The target is a lipoyl-binding domain-containing protein from unclassified Candidatus Aminicenantes.

Target sequence, possibly a single domain: MINLTLWNNGQKYQLSLEEEREGFFKVAYNGREYRVKGEKIRENEWLLWIDGRIYDVIVLFDRGKYTVYLNGLCREFKKETSPRLLESGRFSTSKKDVITSMPGKIVKVLIKEGDLVNEGQPVLILEAMKMQNAIKSPKKGKIIRLAPQAGDSVEAGSLLFSVE

Starting minibinder: EATVEFNKENGTLEFRYGDVIFYMSLNPDPEYIEEKLRVVVRMIAEQNGLDDREQEELFKRAFARIKEVLQ

In silico complex, binder last:
């Protein structure tokens, strides 16, 4: 049995999970029990079958933070560590990581690392399928990390940039 | 009856078969899409008691529809 405590925007989530057999999980959350069938497709990508729905879930983990992409939505959860680290307030941050929900090619990068951007300001152009999409900053701030260059191919779940 | 729809807002495909809905994240590489679809179709076949022939037919129809949507 594995017990997890996760935090998102100051809300606490406690779950327990148990693998009943390979790829089949029983998950307890909020007084309810869920049966989950999971298959790992790629390093960071899972197919989860829950209650007649199959979810294509991309999960990245970095320094105690889970970044989860599901059905075009992105959620960040911080894994609870020792009580001492929680007291330091390390779960409170203004930094936003922008991750692609789809694979594609970086056509153009419109800014440089260190640049200031406004909320909604285009940062790069990603070509996926038959569309070119401007990937915009989710907040006003400074570009502290810019991962891809023009011409790079990226997979779903790839970090594009961070703004603080 | 299997249907496929493209959701422009989040760049995903919604694949439906009976009461099952699969929300597929897209990758322009056809091999990657094919790999995911084979897993999903197998999961559906197991739940609905489809034999190997029915499973392959479902896969082929679903994949053909996905290719149409992506053109």
């Amino acid at each position: 049995m594995i017990n997890l405590t996760l935090w998102n925007n100051g809300q606490k989530y406690q779950l327990s999970l148990e693998e009943e057999r390979e790829g089949f999980f029983k998950v307890a959350y909020n007084g309810r029990e869920y049966r989950v069938k999971g298959e790992k497709i790629r390093e960071n990508e899972w197919l989860l079958w829950i209650d007649g729905r199959i979810y294509d879930v991309i999960v990245l983990f970095d320094r105690g933070k889970y970044t989860v992409y599901l059905n075009g939505l992105c959620r960040e959860f911080k894994k609870e560590t020792s009580p001492r680290l929680l007291e330091s307030g390390r779960f409170s941050t203004s930094k936003k990581d922008v991750i692609t929900s789809m694979p594609g090619k970086i056509v153009k990068v419109l800014i440089k690392e260190g640049d200031l951007v406004n909320e909604g300001q285009p940062v790069l152009i990603l070509e996926a399928m038959k569309m070119q999409n401007a990937i915009k900053s989710p907040k006003k701030g400074k570009i502290i990390r810019l991962a891809p260059q023009a011409g790079d191919s990226v997979e779903a779940g790839s970090l594009l940039f961070s703004v603080e | 009856e299997a249907t496929v729809e493209f959701n422009k807002e989040n760049g995903t495909l919604e694949f439906r078969y009976g009461d099952v809905i699969f929300y597929m994240s897209l990758n322009p590489d056809p091999e990657y899409i094919e790999e995911k679809l084979r897993v999903v179709v197998r999961m559906i076949a197991e739940q609905n008691g489809l034999d190997d022939r029915e499973q392959e037919e479902l896969f082929k129809r679903a994949f053909a529809r996905i290719k149409e949507v992506l053109q």

Every structure and binding effect described here is a model prediction, not an experimental finding.

The binder was first changed by Leu26→Glu + Pro28→Ala + Ile44→Val, and predicted binding was impaired. In the binder's loop, Pro28 had rested against target Pro103 and Leu26 had grazed it, while Ile44 in the helix had brushed target Trp49. The variant could not be placed reliably on the target, perhaps because each edit reduced hydrophobic surface. The starting design remained the reference, the best so far.

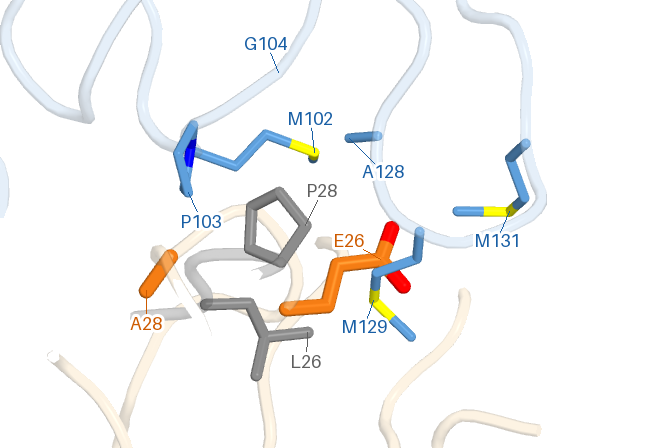
Pro28→Ala and Leu26→Glu near target Pro103 and Met129, overlaid on the earlier pose, with old side chains gray, new ones orange and target residues blue. Here and below, any dashes link polar atoms that lie close in one sampled model; only those that persist from model to model count as bonds in the text.

With Ser25→Phe + Asp29→Ser + Gln47→Arg, predicted binding improved. Loop residue Ser25 had offered only a backbone hydrogen bond to target Asp56. Phenylalanine kept that bond and spread across the target's Asp56, Ile58, Tyr69, Leu70 and Ala156. Ser29 only skimmed target Glu155, and Arg47 lay against target Trp49 as glutamine had. Covering a largely hydrophobic patch is the likeliest explanation, though the edits were not tested separately. All three were carried forward as the new reference.

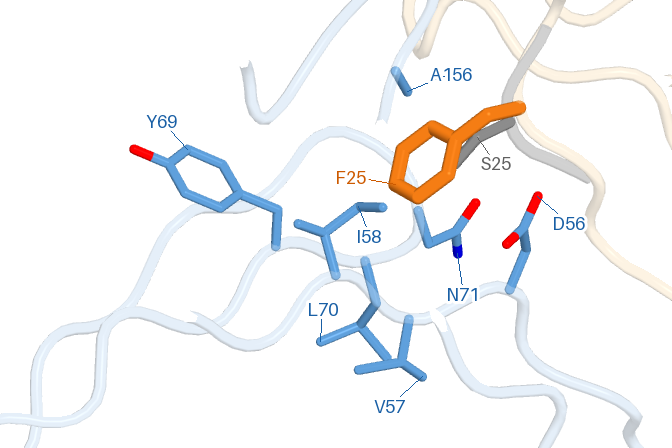
Ser25→Phe beside target Asp56, Ile58, Tyr69, Leu70 and Ala156.

All told, the Phe22→Leu + Lys36→Phe variant was predicted to bind far more weakly. Phe22, on the binder's third strand, had nestled against target Leu47 and Ile54. Lys36, on the helix, had formed salt bridges with target Glu45 and Asp56, which phenylalanine cannot do. No credible complex emerged, and either the smaller side chain or the missing charge could be responsible.

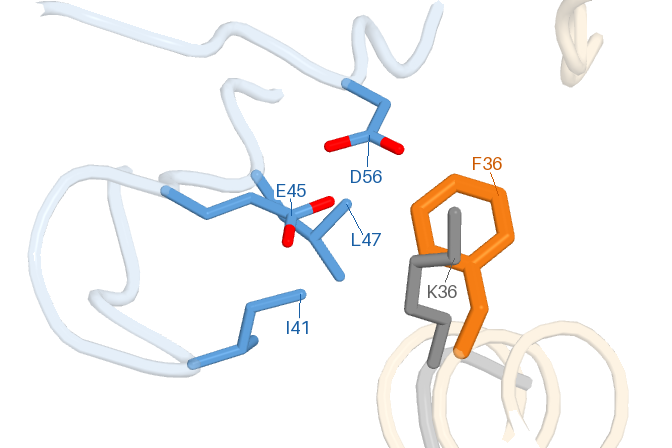
Lys36→Phe among target Ile41, Glu45, Leu47 and Asp56.

In this binder, Met24→Lys + Tyr32→Leu + Glu46→Asp reduced predicted binding. Lys24 made salt bridges with target Asp56 and Glu155 where methionine had made little contact, and Leu32 kept tyrosine's contact with target Glu155 while adding Ser153. However, the shorter Asp46 lost the salt bridge to target Lys37, and binder Asn10 and Thr12 no longer rested on target Asn71. The new charge pairs apparently did not make up for the losses.

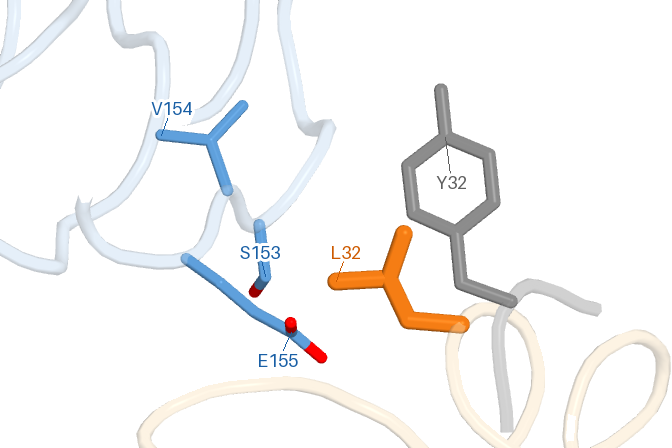
Tyr32→Leu near target Ser153 and Glu155, with the old binder overlaid on the new pose.

The next design carried Met24→Leu + Arg47→Gln, and what followed was a severe predicted impairment. Met24 had only grazed target Asp56, and Arg47 had leaned on target Trp49. The model found no dependable pose. Since glutamine had reached that same tryptophan in the starting design, the contacts do not explain so large a drop.

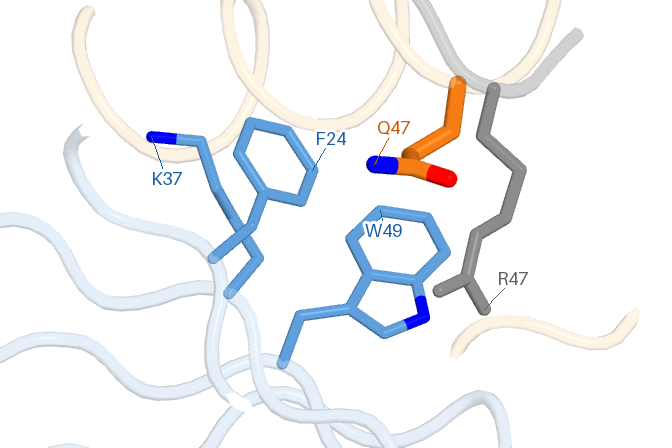
Arg47→Gln near target Lys37 and Trp49.

Predicted binding suffered with Val20→Thr + Phe22→Met + Arg47→Lys. Val20, on the third strand, had sat against target Trp49 and Ile54, but the more polar threonine merely brushed Gly52. Met22 held on to target Ile54 and lost Leu47, while Lys47 preserved the contact with target Trp49. Binder Val40 and Met43 shifted to new partners, but thinner hydrophobic coverage from the strand plausibly outweighed that.

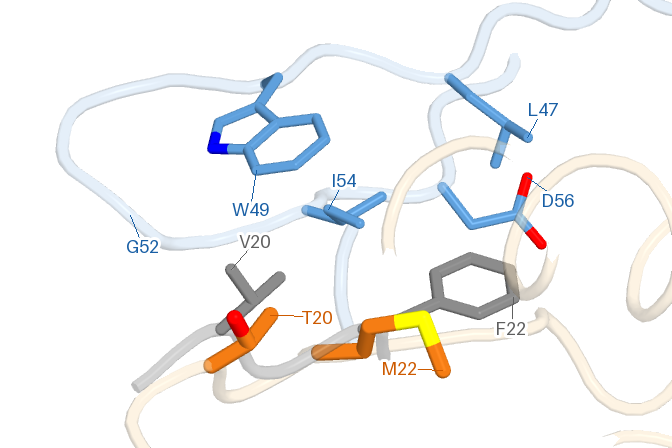
Phe22→Met and Val20→Thr facing target Leu47, Trp49, Gly52 and Ile54.

The Ile21→Gly + Leu26→Phe + Val39→Pro variant was expected to bind much more weakly. Ile21 had paired its backbone with target Gly52 and Ile54 and laid its side chain on Arg53. Val39 had met target Glu39, Ile41 and Leu47, while Leu26 had made only glancing contacts. No trustworthy pose was found. Glycine tends to destabilize strands and proline disrupts helices, so both binding elements may have been undermined.

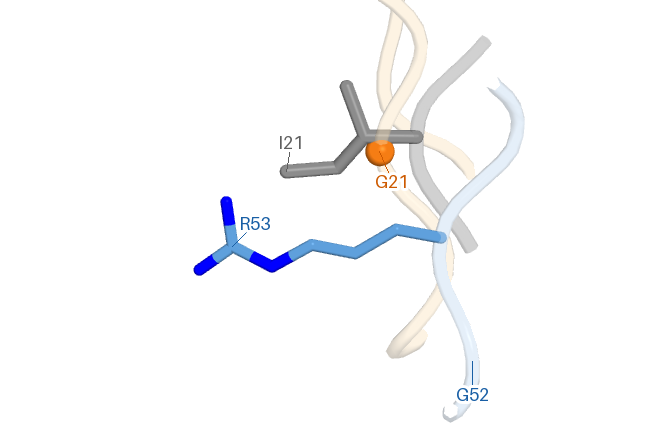
Ile21→Gly beside target Gly52 and Arg53.

Introducing Phe22→Trp + Glu35→Val lowered predicted binding. Tryptophan reached target Leu47 and Ile54 just as phenylalanine had, so its extra bulk bought no new partners. On the helix, Val35 gave up glutamate's salt bridge to target Arg42 and made no steady contact in exchange. Binder Tyr32 also left target Glu155. Either edit could account for the decline.

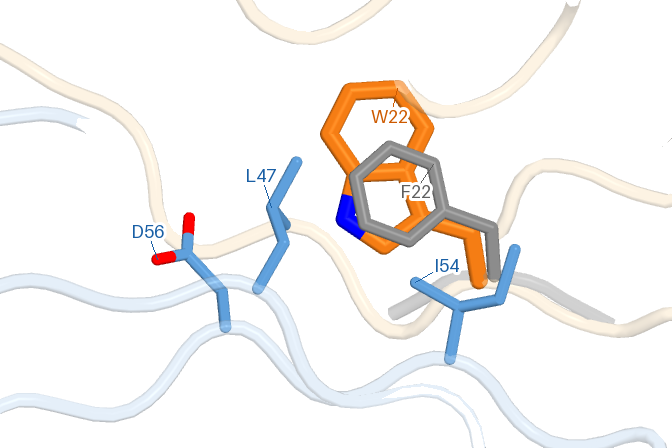
Phe22→Trp near target Leu47, Ile54 and Asp56, with the old binder overlaid on the new pose.

The binder was then changed by Phe22→Asp + Glu46→His, with a large predicted impairment. The variant had no convincing placement on the target. Aspartate would put a charge where the ring had met target Leu47 and Ile54, and burying a charge is usually costly. Histidine also could not reproduce Glu46's salt bridge with target Lys37.

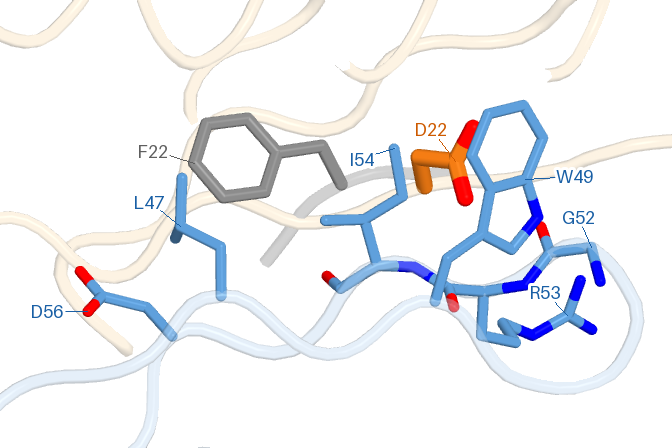
Phe22→Asp near target Leu47, Ile54 and Asp56, overlaid on the earlier pose.

With Asn10→Ser + Asp19→Thr + Phe22→Ile, predicted binding suffered. Loop residue Asn10 had hydrogen-bonded to target Asn71, which the shorter serine only skimmed. Position 19 stayed peripheral. Ile22 touched target Ile54 but not Leu47, and neighboring binder Ile21 lost its backbone bond to target Gly52 and its contact with Arg53. Both the loop and the strand seem to have loosened their hold.

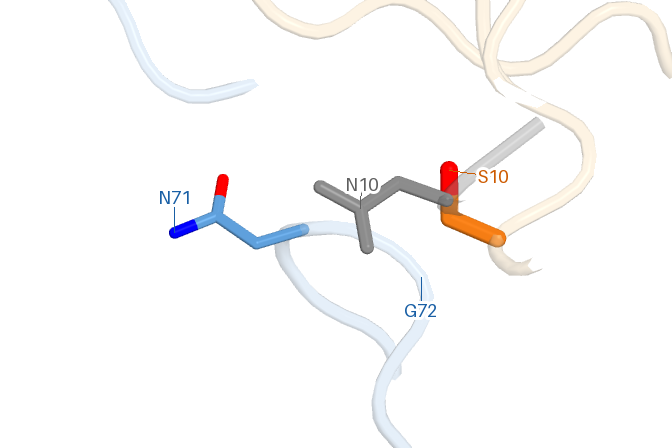
Asn10→Ser beside target Asn71 and Gly72.

Taken together, Phe22→Leu + Met24→Leu + Tyr32→His gave a variant predicted to bind far more weakly. It replaced the ring that met target Leu47 and Ile54, the methionine near target Asp56 and the tyrosine resting on target Glu155. The model could not settle on a complex. Leu22 and Leu24 had each appeared in an earlier steep decline, so both are suspects.

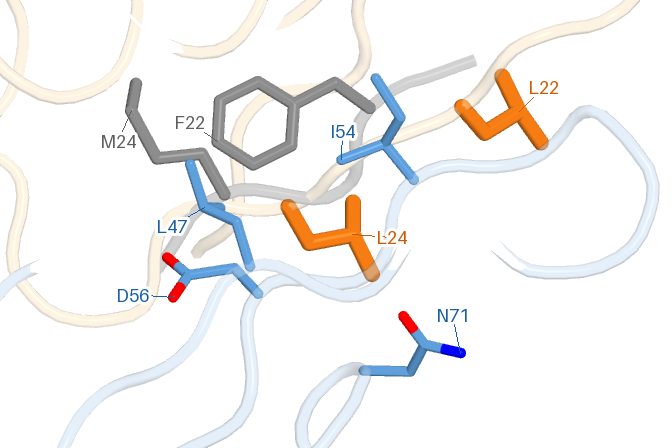
Phe22→Leu and Met24→Leu near target Leu47, Ile54, Asp56 and Asn71.

In the next design, Glu35→Phe + Arg42→Thr greatly boosted predicted binding. These helix edits gave up the salt bridges from Glu35 to target Arg42 and from binder Arg42 to target Glu39. Thr42 found no steady partner, but Phe35 settled against target Ile41, a contact Val35 had not made. Hydrogen bonds also appeared from binder Thr12 to target Asn71 and from binder Tyr32 to target Glu45. Exposed salt bridges often contribute little, so the hydrophobic contact may have been a good trade, though neither edit was isolated. This design became the reference.

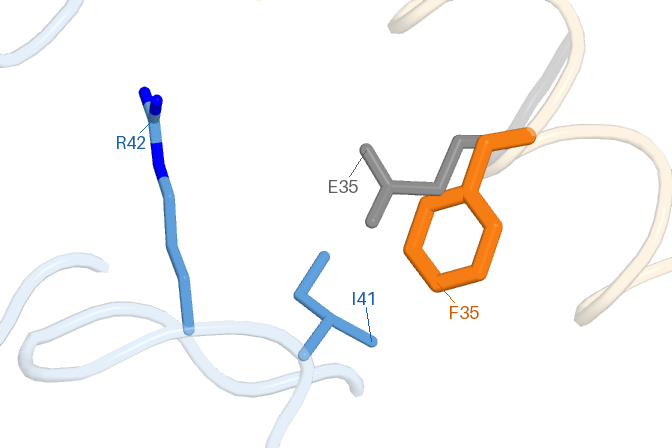
Glu35→Phe beside target Ile41 and Arg42.

From there, Leu26→Gly + Glu46→Val brought a sharp predicted impairment. In the reference, Leu26 lay against target Pro103 and shared a backbone hydrogen bond with Ala156, while Glu46 paired with target Lys37. No reliable pose remained. Glycine removes the side chain and frees the loop, and valine removes the charge, so either could have cost the binder its grip.

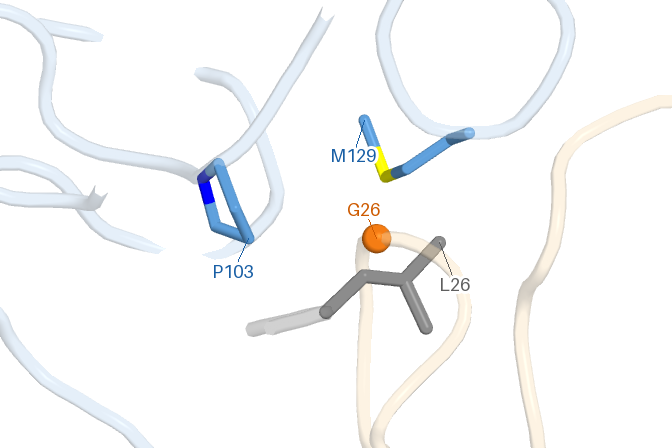
Leu26→Gly near target Pro103 and Met129.

Predicted binding improved with Ala2→Leu + Phe25→Leu. Position 2, on the first strand, made no steady target contact before or after. Leu25 kept the backbone bond to target Asp56 and the contacts with Asp56, Ile58 and Tyr69, but dropped Val57 and Ala156. The contacts do not explain the gain, although they suggest this patch needs no aromatic ring. Both edits went into the new reference.

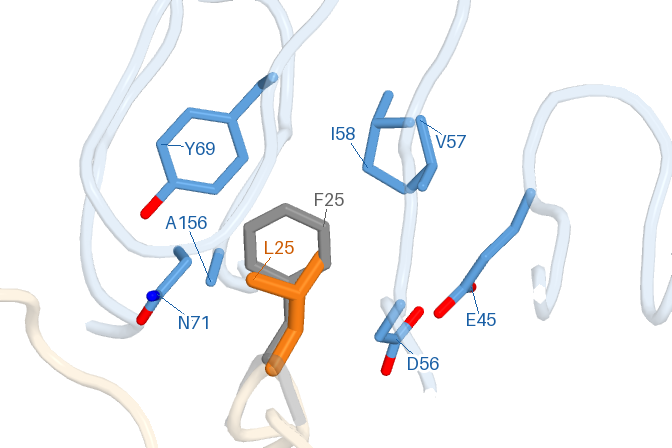
Phe25→Leu beside target Asp56, Ile58 and Tyr69.

All told, the Phe22→Leu + Leu25→Phe + Pro28→Gln variant was predicted to bind much more weakly. Leu22 kept target Ile54 but lost Leu47, as methionine and isoleucine had. Phe25 had the same partners as leucine, and Gln28 traded proline's contact with target Glu155 for a hydrogen bond to Glu45. Binder Asn10 and Tyr23 lost hydrogen bonds, and binder Leu26 left target Pro103. Since phenylalanine had served at position 25 before, the other two edits look more suspect.

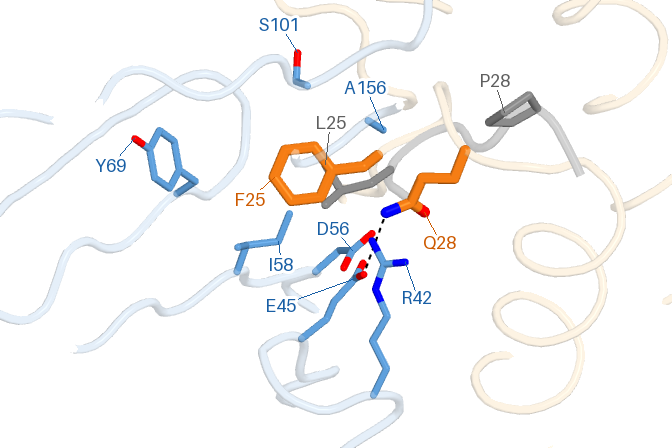
Leu25→Phe and Pro28→Gln near target Glu45, Asp56, Ile58 and Tyr69.

In this binder, Glu9→Arg + Phe22→Leu + Leu26→Ala greatly reduced predicted binding. Glu9 had no steady partner, but Phe22 had covered target Leu47 and Ile54, and Leu26 had met target Pro103. The variant could not be positioned with confidence, plausibly because both hydrophobic side chains shrank together. The reference stayed unchanged.

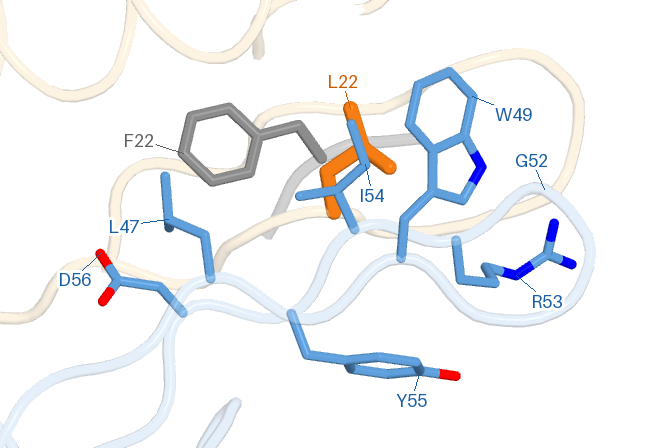
Phe22→Leu near target Leu47 and Ile54, overlaid on the earlier pose.

The best design overall carried Ala2→Leu + Ser25→Leu + Asp29→Ser + Glu35→Phe + Arg42→Thr + Gln47→Arg. It was predicted to bind far better than the start, with a confidently modelled interface.

Final sequence: ELTVEFNKENGTLEFRYGDVIFYMLLNPSPEYIEFKLRVVVTMIAERNGLDDREQEELFKRAFARIKEVLQ

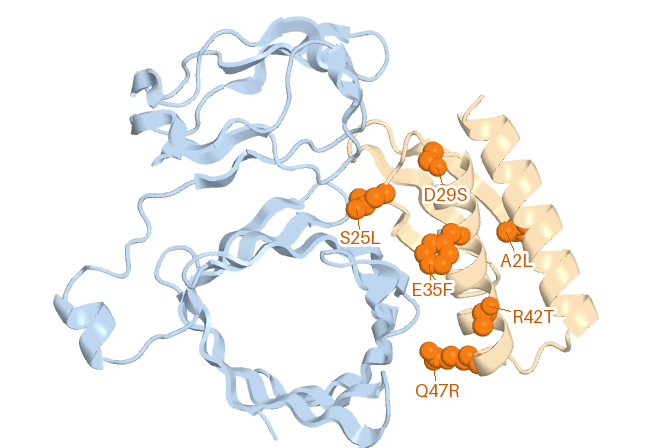
The whole final complex, with the target pale blue, the binder pale orange and side chains that differ from the start as orange spheres.

For this target, the predictions favor a binder that pairs a strand with the target's own, through backbone bonds from Ile21 and Tyr23 to target Gly52, Ile54 and Asp56. Hydrophobic side chains accompany that pairing: Val20 against target Trp49 and Ile54, Phe22 against target Leu47 and Ile54, and leucine or phenylalanine at position 25 against target Ile58 and Tyr69. Every design that replaced Phe22 or Leu26 fared worse, though always alongside other edits.

On the binder's helix, the predictions favor Phe35 against target Ile41, with Val39, Val40, Met43, Ile44 and Arg47 covering the surface that runs on to target Trp49. The favored polar contacts are Lys36 with target Glu45 and Asp56, Tyr32 with target Arg42 and Glu45, and Asn10 and Thr12 with target Asn71. Designs replacing binder Met24 or Glu46 also declined, although neither is a steady contact in the final model.

The predictions argue against shrinking or charging the central hydrophobic side chains, putting glycine in the pairing strand or the loop after it, and putting proline mid-helix. Extra salt bridges were no guarantee of progress, and the largest predicted gain came in a design that gave some up and added a hydrophobic contact.